The starting design is a 92-residue minibinder that lays its second strand alongside a strand of its target, a bacterial two-component system response regulator. All structures and binding effects described here are computed, not measured.

Target sequence: MTQALKILLIDDEIDFVETTGKRLLRRGYLAKTALTCAEGLEIINSGWPDVVVLDVMLPDRDGMDCLREIKEKWPTLPVILLTGHASMETGLHGLEAGASDYCLKPIDLETLVEKIAIAHRERQVTGA

Starting binder sequence: MSAAEIALELLRLRLAAQFPSNYKVEEAESPPRRREVAARMDASVDRFEGEATLRSIRKRRDGTYDVEAEVRPKRGGREPPLTARFRARRLQ

The two are predicted to dock like this:
């Protein structure tokens, strides 16, 4: 009925992206993974994802800088930030830069799926 | 005031301290059951910093924030983690 949401995971932890990607697929989502910001941007530029899940720590550039570029070029594309160490300051900066949510890893799949759904739903409502 | 009310208020105050001083942090509409909070927080109130961690922050369309914190039993406890939810808004 409704087409499956297309989720892009941008995170350099291979075990995390492979495991999470498989779990998302089993839940009826489509998933692609990128291990760097540059790789993620190529996938976003193709127009594929409905929601991006972005790690703050990436090998090629600061995840916050990656977030800023995504929101500058694709302002309606929801981005959920994941971090191995949450801080209020970094979280508020990420939300001010346009992130939809800022979450501490590890995150259980049911919680992640709920946050993805909220981010996607609120993207559709923000159209003026 | 019950032990659960005290524990939840202490958690709220700890989270509020992490926001700039011009924000107010309140419990969300669906707070966790008080006995579950009290079971975890009574054991950990004296060691406040190690027992509640920030799990997520989301900005709502109205400019307020949804904040989720995890409350875990003090070292060695067997209860599963509990999520406490709060709302933060900028003061006028």
């Amino acid at each position: 009925m409704t087409q499956a949401l297309k989720i892009l995971l941008i995170d350099d932890e291979i075990d995390f992206v492979e495991t999470t990607g498989k779990r998302l697929l089993r839940r009826g989502y489509l998933a692609k993974t990128a291990l760097t910001c540059a790789e993620g941007l190529e996938i976003i530029n193709s127009g594929w994802p409905d929601v991006v899940v972005l790690d703050v720590m990436l090998p090629d550039r600061d995840g916050m800088d990656c977030l800023r570029e995504i929101k500058e070029k694709w302002p309606t594309l929801p981005v959920i930030l994941l971090t191995g160490h949450a801080s209020m300051e970094t979280g508020l900066h990420g939300l001010e830069a346009g992130a939809s949510d800022y979450c501490l890893k590890p995150i259980d799949l049911e919680t992640l799926v709920e946050k993805i759904a909220i981010a996607h739903r609120e993207r559709q409502v923000t159209g003026a | 005031m019950s032990a659960a009310e005290i524990a939840l208020e202490l958690l709220r105050l700890r989270l509020a301290a992490q926001f700039p001083s011009n924000y107010k942090v309140e419990e969300a509409e669906s707070p966790p059951r008080r006995r579950e909070v009290a079971a975890r927080m009574d054991a950990s109130v004296d060691r406040f910093e190690g027992e509640a961690t920030l799990r997520s922050i989301r900005k709502r369309r109205d400019g307020t924030y949804d904040v989720e914190a995890e409350v875990r039993p003090k070292r060695g406890g067997r209860e599963p983690p509990l999520t406490a939810r709060f709302r933060a808004r900028r003061l006028q």

Binder R55 and I57 form backbone hydrogen bonds with target L104 and Y102. Beside this pairing, binder Q18, F19, P20, L54, I57 and Y65 cover a hydrophobic helix face formed by target M88, G91, L92 and L95. Binder R58 and E68 make salt bridges to target E122 and K115, respectively. All edits are to the binder, and the parent sequence is the best design so far.

## Mutant 1

Combining F to L at position 19, I to F at position 57 and R to F at position 61 is predicted to impair binding. Loop residue 19 loses target L92, while F57 gains it and F61 grazes target E122. Reduced loop coverage or crowding at 57 could be responsible.

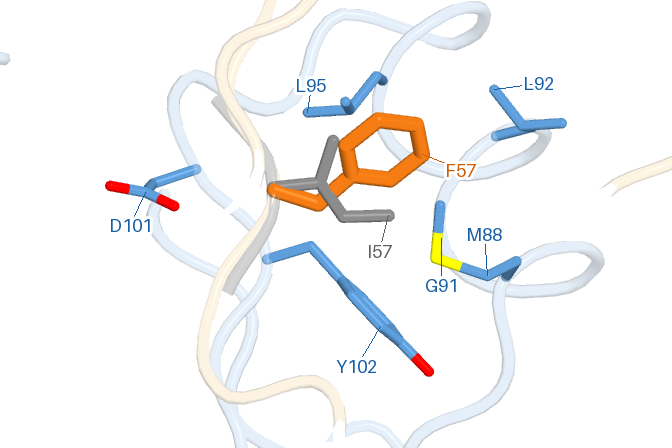
I to F at position 57, old side chain gray and new orange, with target M88, L92, L95 and Y102 in blue. These views use one predicted model apiece and draw its polar contacts as dashes; the description keeps to bonds found in a majority of the models.

## Mutant 2

R to V at position 55 leaves predicted binding essentially unchanged and is not kept. Valine preserves backbone pairing with target L104 but loses arginine's additional hydrogen bonds to target L104 and P106, suggesting that these are dispensable here.

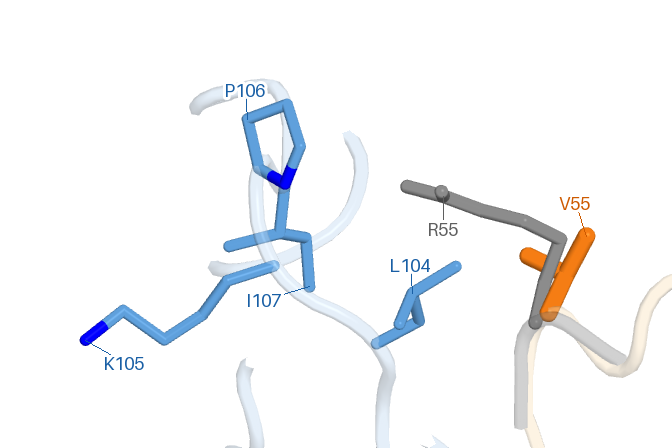
R to V at position 55, near target L104 and P106.

## Mutant 3

With L to S at position 54 and R to E at position 58, the mutant is predicted to bind far more weakly. No reliable complex emerges. Serine probably covers target A86 and M88 poorly, and glutamate could repel target E122, formerly a salt-bridge partner.

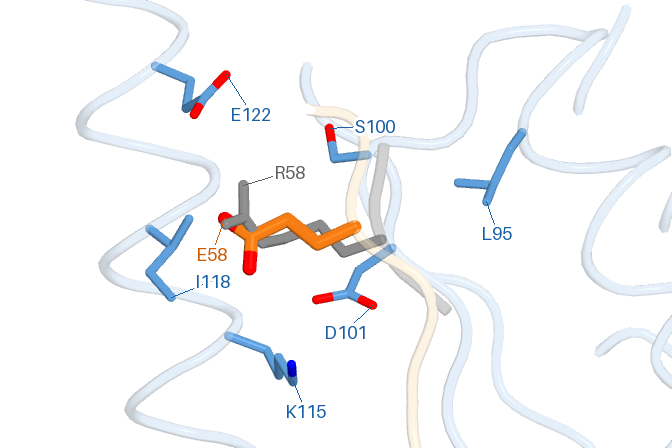
R to E at position 58, near target D101, I118 and E122.

## Mutant 4

R to P at position 34, D to E at position 46 and I to L at position 57 are together predicted to improve binding, and all enter the parent sequence. Only residue 57 steadily contacts the target. Leucine retains isoleucine's partners and adds target L92, so its shape may suit the helix better, although the edit is not isolated. Binder K59 also gains target L95.

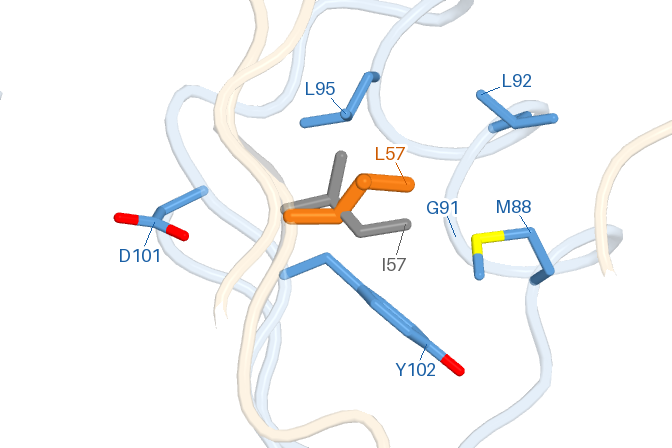
I to L at position 57, with target M88, G91, L92 and L95.

## Mutant 5

Pairing R to Y at position 55 with Y to R at position 65 is predicted to impair binding severely. The binder's placement becomes uncertain. Since position 55 tolerated valine, suspicion falls on the charge replacing a ring against target L92 and L95, though tyrosine's bulk at 55 may contribute.

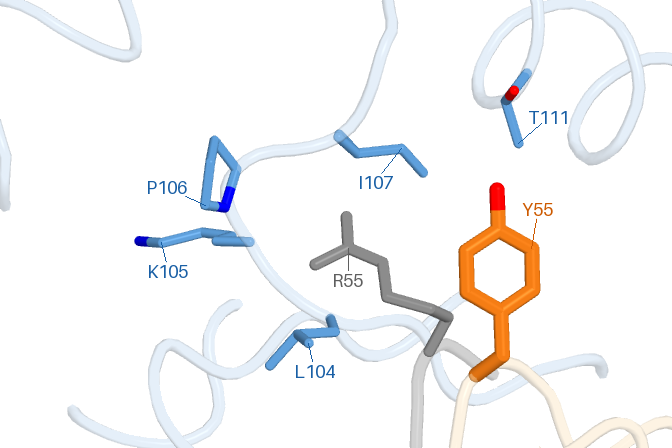
R to Y at position 55, beside target L104 and P106.

## Mutant 6

S to V at position 30 is predicted to improve binding and is carried forward. Neither loop side chain has a lasting target partner, and binder K59 and E68 lose target L95 and K115, respectively. The contacts do not explain the gain.

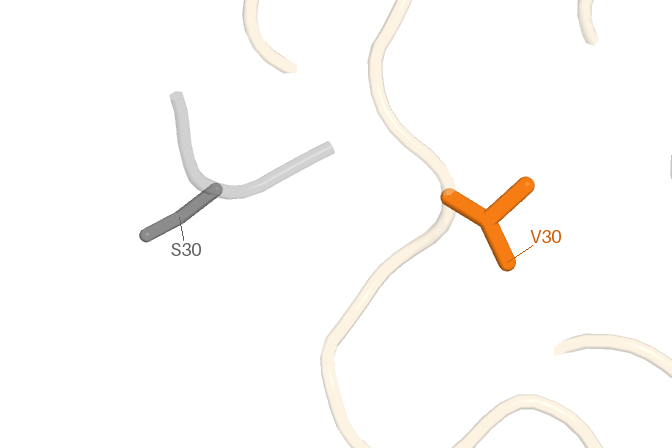
S to V at position 30, with the old binder overlaid on the new pose.

## Mutant 7

The mutant carrying F to R at position 19, L to K at position 54 and S to G at position 56 is predicted to bind much more weakly. It cannot be placed with confidence. Charges replace hydrophobic neighbours of target M88, plausibly making burial costly, while glycine removes the side chain beside target C103 and may loosen the strand.

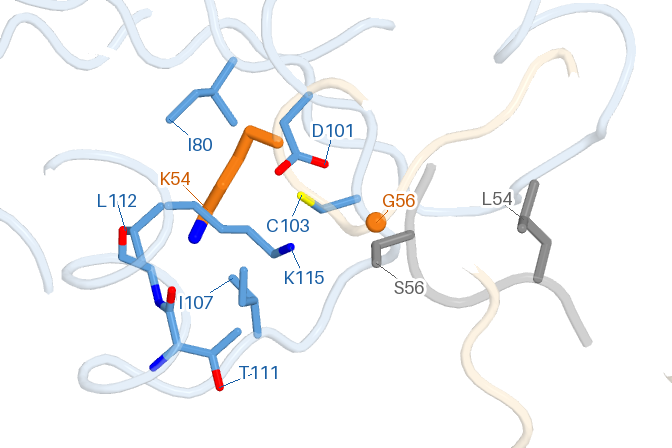
L to K at position 54 and S to G at position 56, overlaid on the earlier pose near target D101, C103 and K115.

## Mutant 8

F to M at position 19 with S to Q at position 56 is predicted to impair binding. Residue 56 trades target C103 for D101 and K115, hydrogen bonding to the aspartate. This may not compensate for binder M19 losing target L92 and binder Q18 losing target M88.

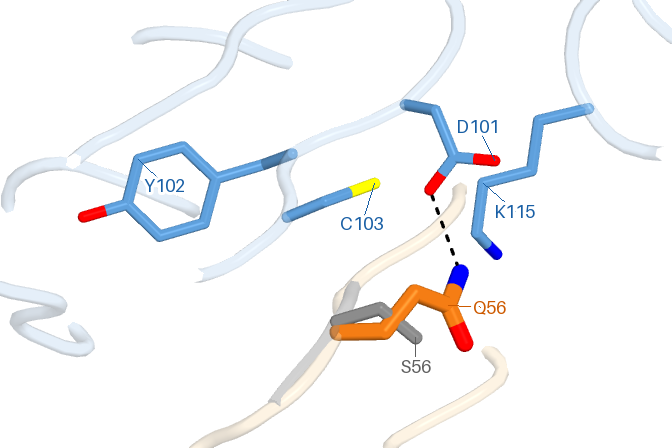
S to Q at position 56, with target D101, C103 and K115.

## Mutant 9

Together, F to Y at position 19, L to A at position 54 and K to Y at position 59 are predicted to impair binding greatly. Without a dependable structure, the cause is uncertain. Alanine may be too short to cover target A86, M88 and Y102, and tyrosine at 19 brings a hydroxyl to a nonpolar patch.

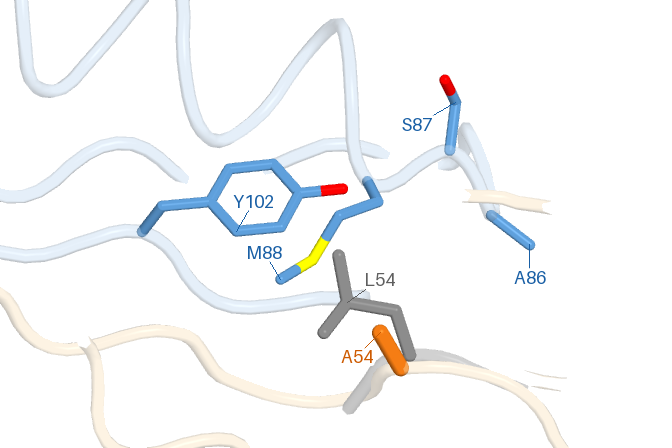
L to A at position 54, with target A86, M88 and Y102.

## Mutant 10

With Y to F at position 23 and V to L at position 71, the binder is predicted to bind far more tightly and becomes the parent sequence. Either ring at 23 rests against target L92, and residue 71 remains without stable target contacts. The unchanged partners offer no explanation, but removing a hydroxyl beside the hydrophobic helix or improving the binder's internal packing could help.

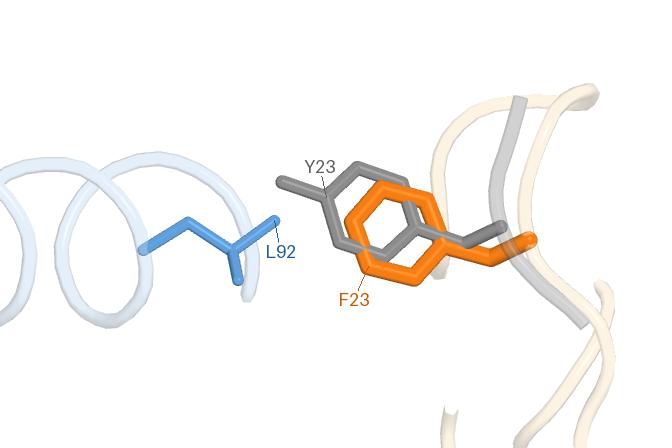
Y to F at position 23, next to target L92.

## Mutant 11

F to M at position 19 plus R to K at position 61 is predicted to impair binding. Lysine settles against target E122 and V125, whereas arginine only brushed E122. Methionine, however, again misses target L92, and binder Q18 again loses target M88.

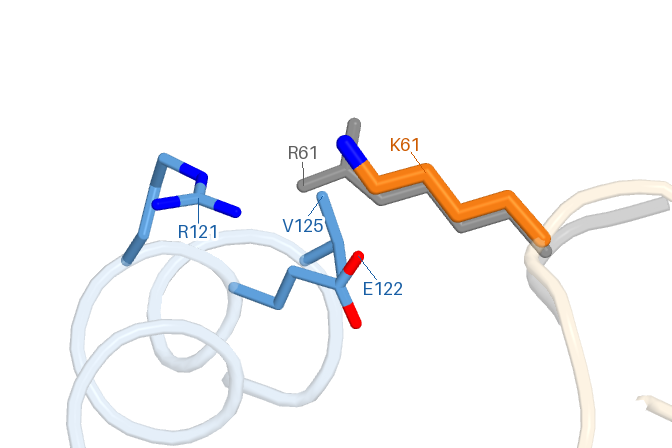
R to K at position 61, near target R121, E122 and V125.

## Mutant 12

After Q to S at position 18, E to T at position 36 and K to R at position 59, the design is predicted to bind more weakly. The shorter S18 scarcely reaches target M88, and R59 skims target L95 and E96 where lysine lay against L95. Looser helix coverage is a plausible cause, as residue 36 has no persistent target partner.

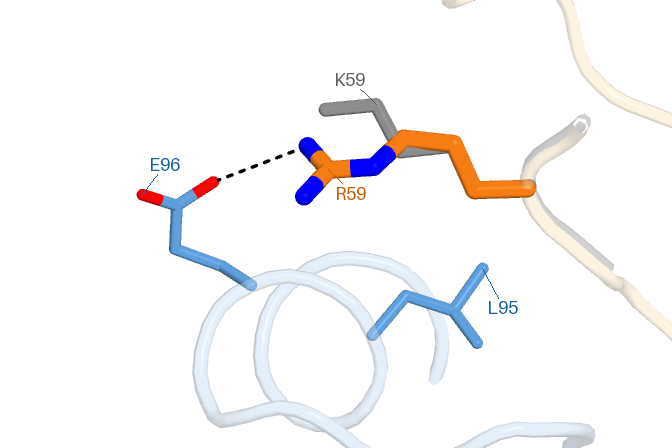
K to R at position 59, beside target L95 and E96.

## Mutant 13

The reversions F to Y at position 23 and L to I at position 57 are predicted to impair binding. Residue 23 still meets target L92, but residue 57 loses target M88 and L92. Isoleucine branches nearer the backbone than leucine and may span the helix less well.

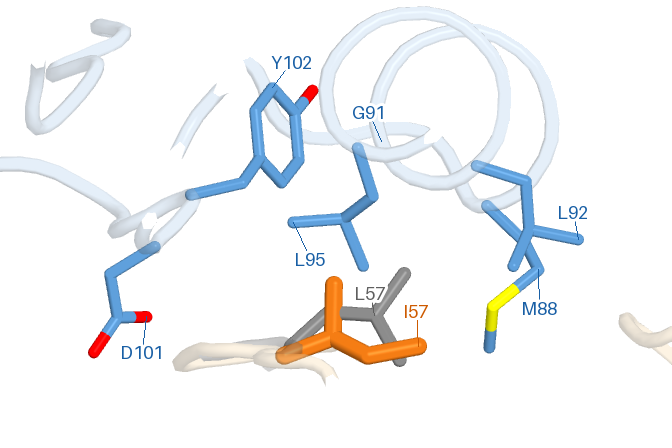
L to I at position 57, with target M88, L92, L95 and Y102.

## Mutant 14

A mutant with Q to L at position 18, R to L at position 35 and L to V at position 57 is predicted to bind more weakly. Residue 18 keeps target M88, but binder R35's salt bridge to target D108 disappears, and the smaller V57 misses target M88 and L92. Either loss could matter.

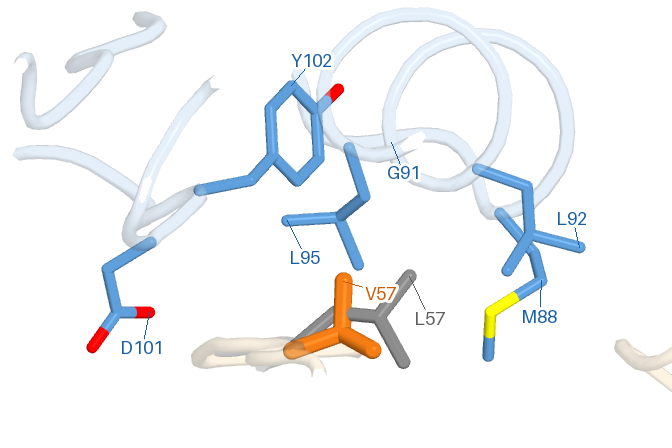
L to V at position 57, facing target M88, G91, L92 and L95.

## Mutant 15

F to Q at position 19 is predicted to impair binding sharply. Glutamine holds neither target M88 nor L92, and binder Q18 and P20 lose their helix contacts too. Binder F23 and L54 gain target M88 and S87, respectively, without making up the deficit. This single edit suggests that the phenyl ring anchors the surrounding loop.

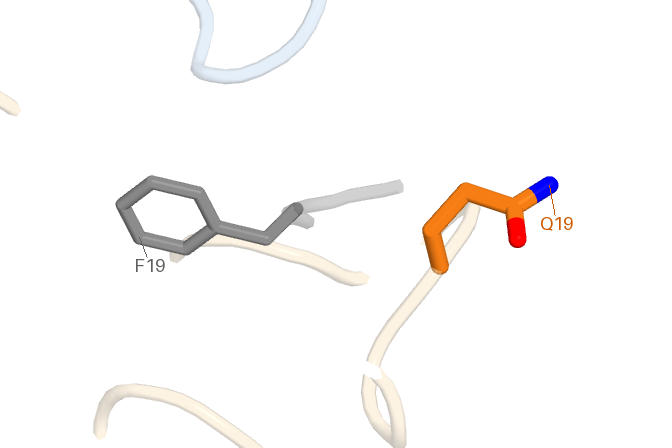
F to Q at position 19, with the old binder superimposed on the new pose.

## Mutant 16

Combining F to R at position 23, R to K at position 55 and Y to S at position 65 is predicted to impair binding severely. No trustworthy arrangement results. Charged or polar groups replace both rings against target L92, probably a greater disruption than the conservative exchange beside target L104.

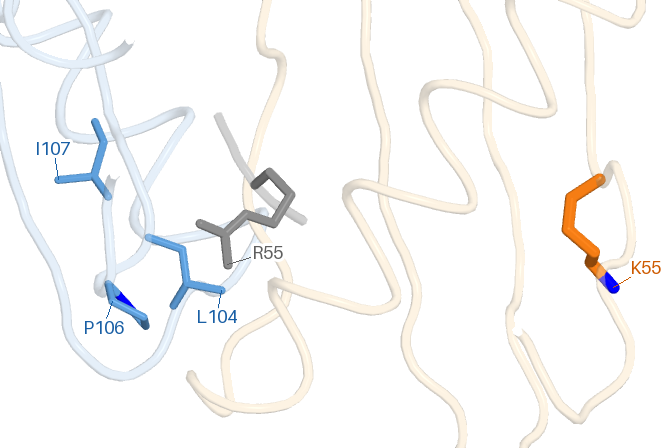
R to K at position 55, overlaid on the earlier pose near target L104, P106 and I107.

## Mutant 17

R to K at position 61 alone has little predicted effect on binding and is not retained. A glancing contact shifts from target E122 to V125. By inference, methionine at 19 accounts for the decline in mutant 11.

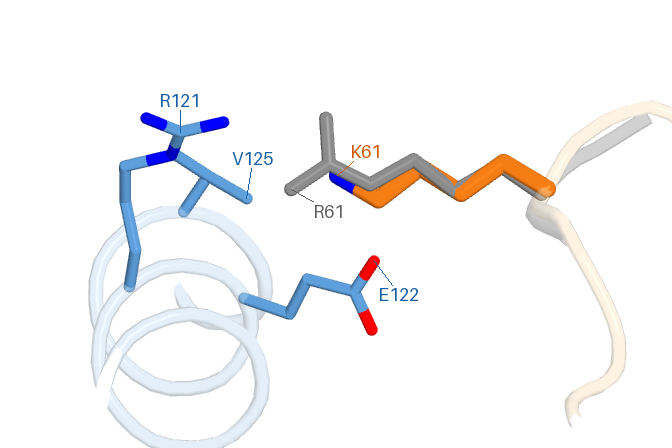
R to K at position 61, alongside target E122 and V125.

## Mutant 18

With L to F at position 54 and R to I at position 55, the binder is predicted to bind far more weakly. F54 adds target S87 to leucine's partners, while I55 retains only backbone pairing with target L104. Valine at 55 lost the same interactions without penalty in an earlier parent sequence, so an oversized ring at 54 is the likelier cause.

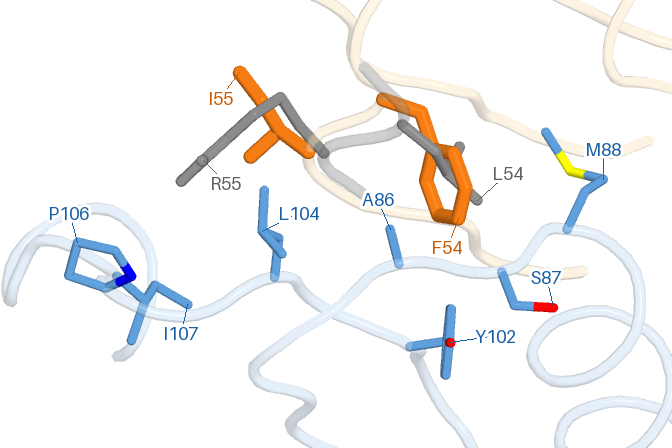
L to F at position 54 and R to I at position 55, with target S87, M88, Y102 and L104.

## Mutant 19

A to D at position 3, P to D at position 31 and L to F at position 57 are predicted to impair binding greatly. Neither aspartate steadily engages the target, and F57 keeps leucine's partners, though binder Q18 loses target M88. These contacts explain little; crowding at 57 or a disturbed binder fold may contribute.

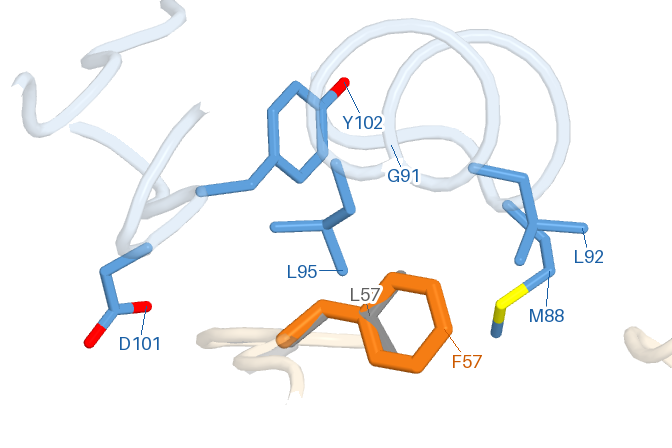
L to F at position 57, among target M88, L92, L95 and Y102.

## Overall best design

Mutant 10 is the best design and is predicted to bind far more tightly than the start. It carries the new residues F23, V30, P34, E46, L57 and L71.

Final binder sequence: MSAAEIALELLRLRLAAQFPSNFKVEEAEVPPRPREVAARMDASVERFEGEATLRSLRKRRDGTYDVEAELRPKRGGREPPLTARFRARRLQ

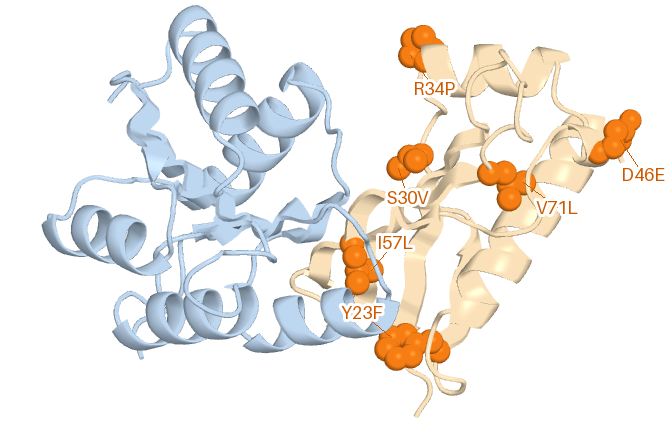
The final complex, with the target pale blue, the binder pale orange and side chains that differ from the start as orange spheres.

The predictions favor a binder that pairs its backbone at 55 and 57 with target L104 and Y102 while covering target M88, L92 and L95 with well-fitted nonpolar groups. Phenylalanine at binder position 19 has the clearest support. Combined edits also point to leucine at 54 and 57, phenylalanine at 23, tyrosine at 65 and arginine at 58, opposite target E122. Position 55 tolerates valine and 61 tolerates lysine, while valine at 30 helps without steady target contact.

The predictions disfavor charged or small polar replacements over the target helix and, less certainly, an acid at 58. Shape appears to matter as much as hydrophobicity: designs with smaller side chains or phenylalanine at 54 or 57 all fare worse, even when they gain contacts.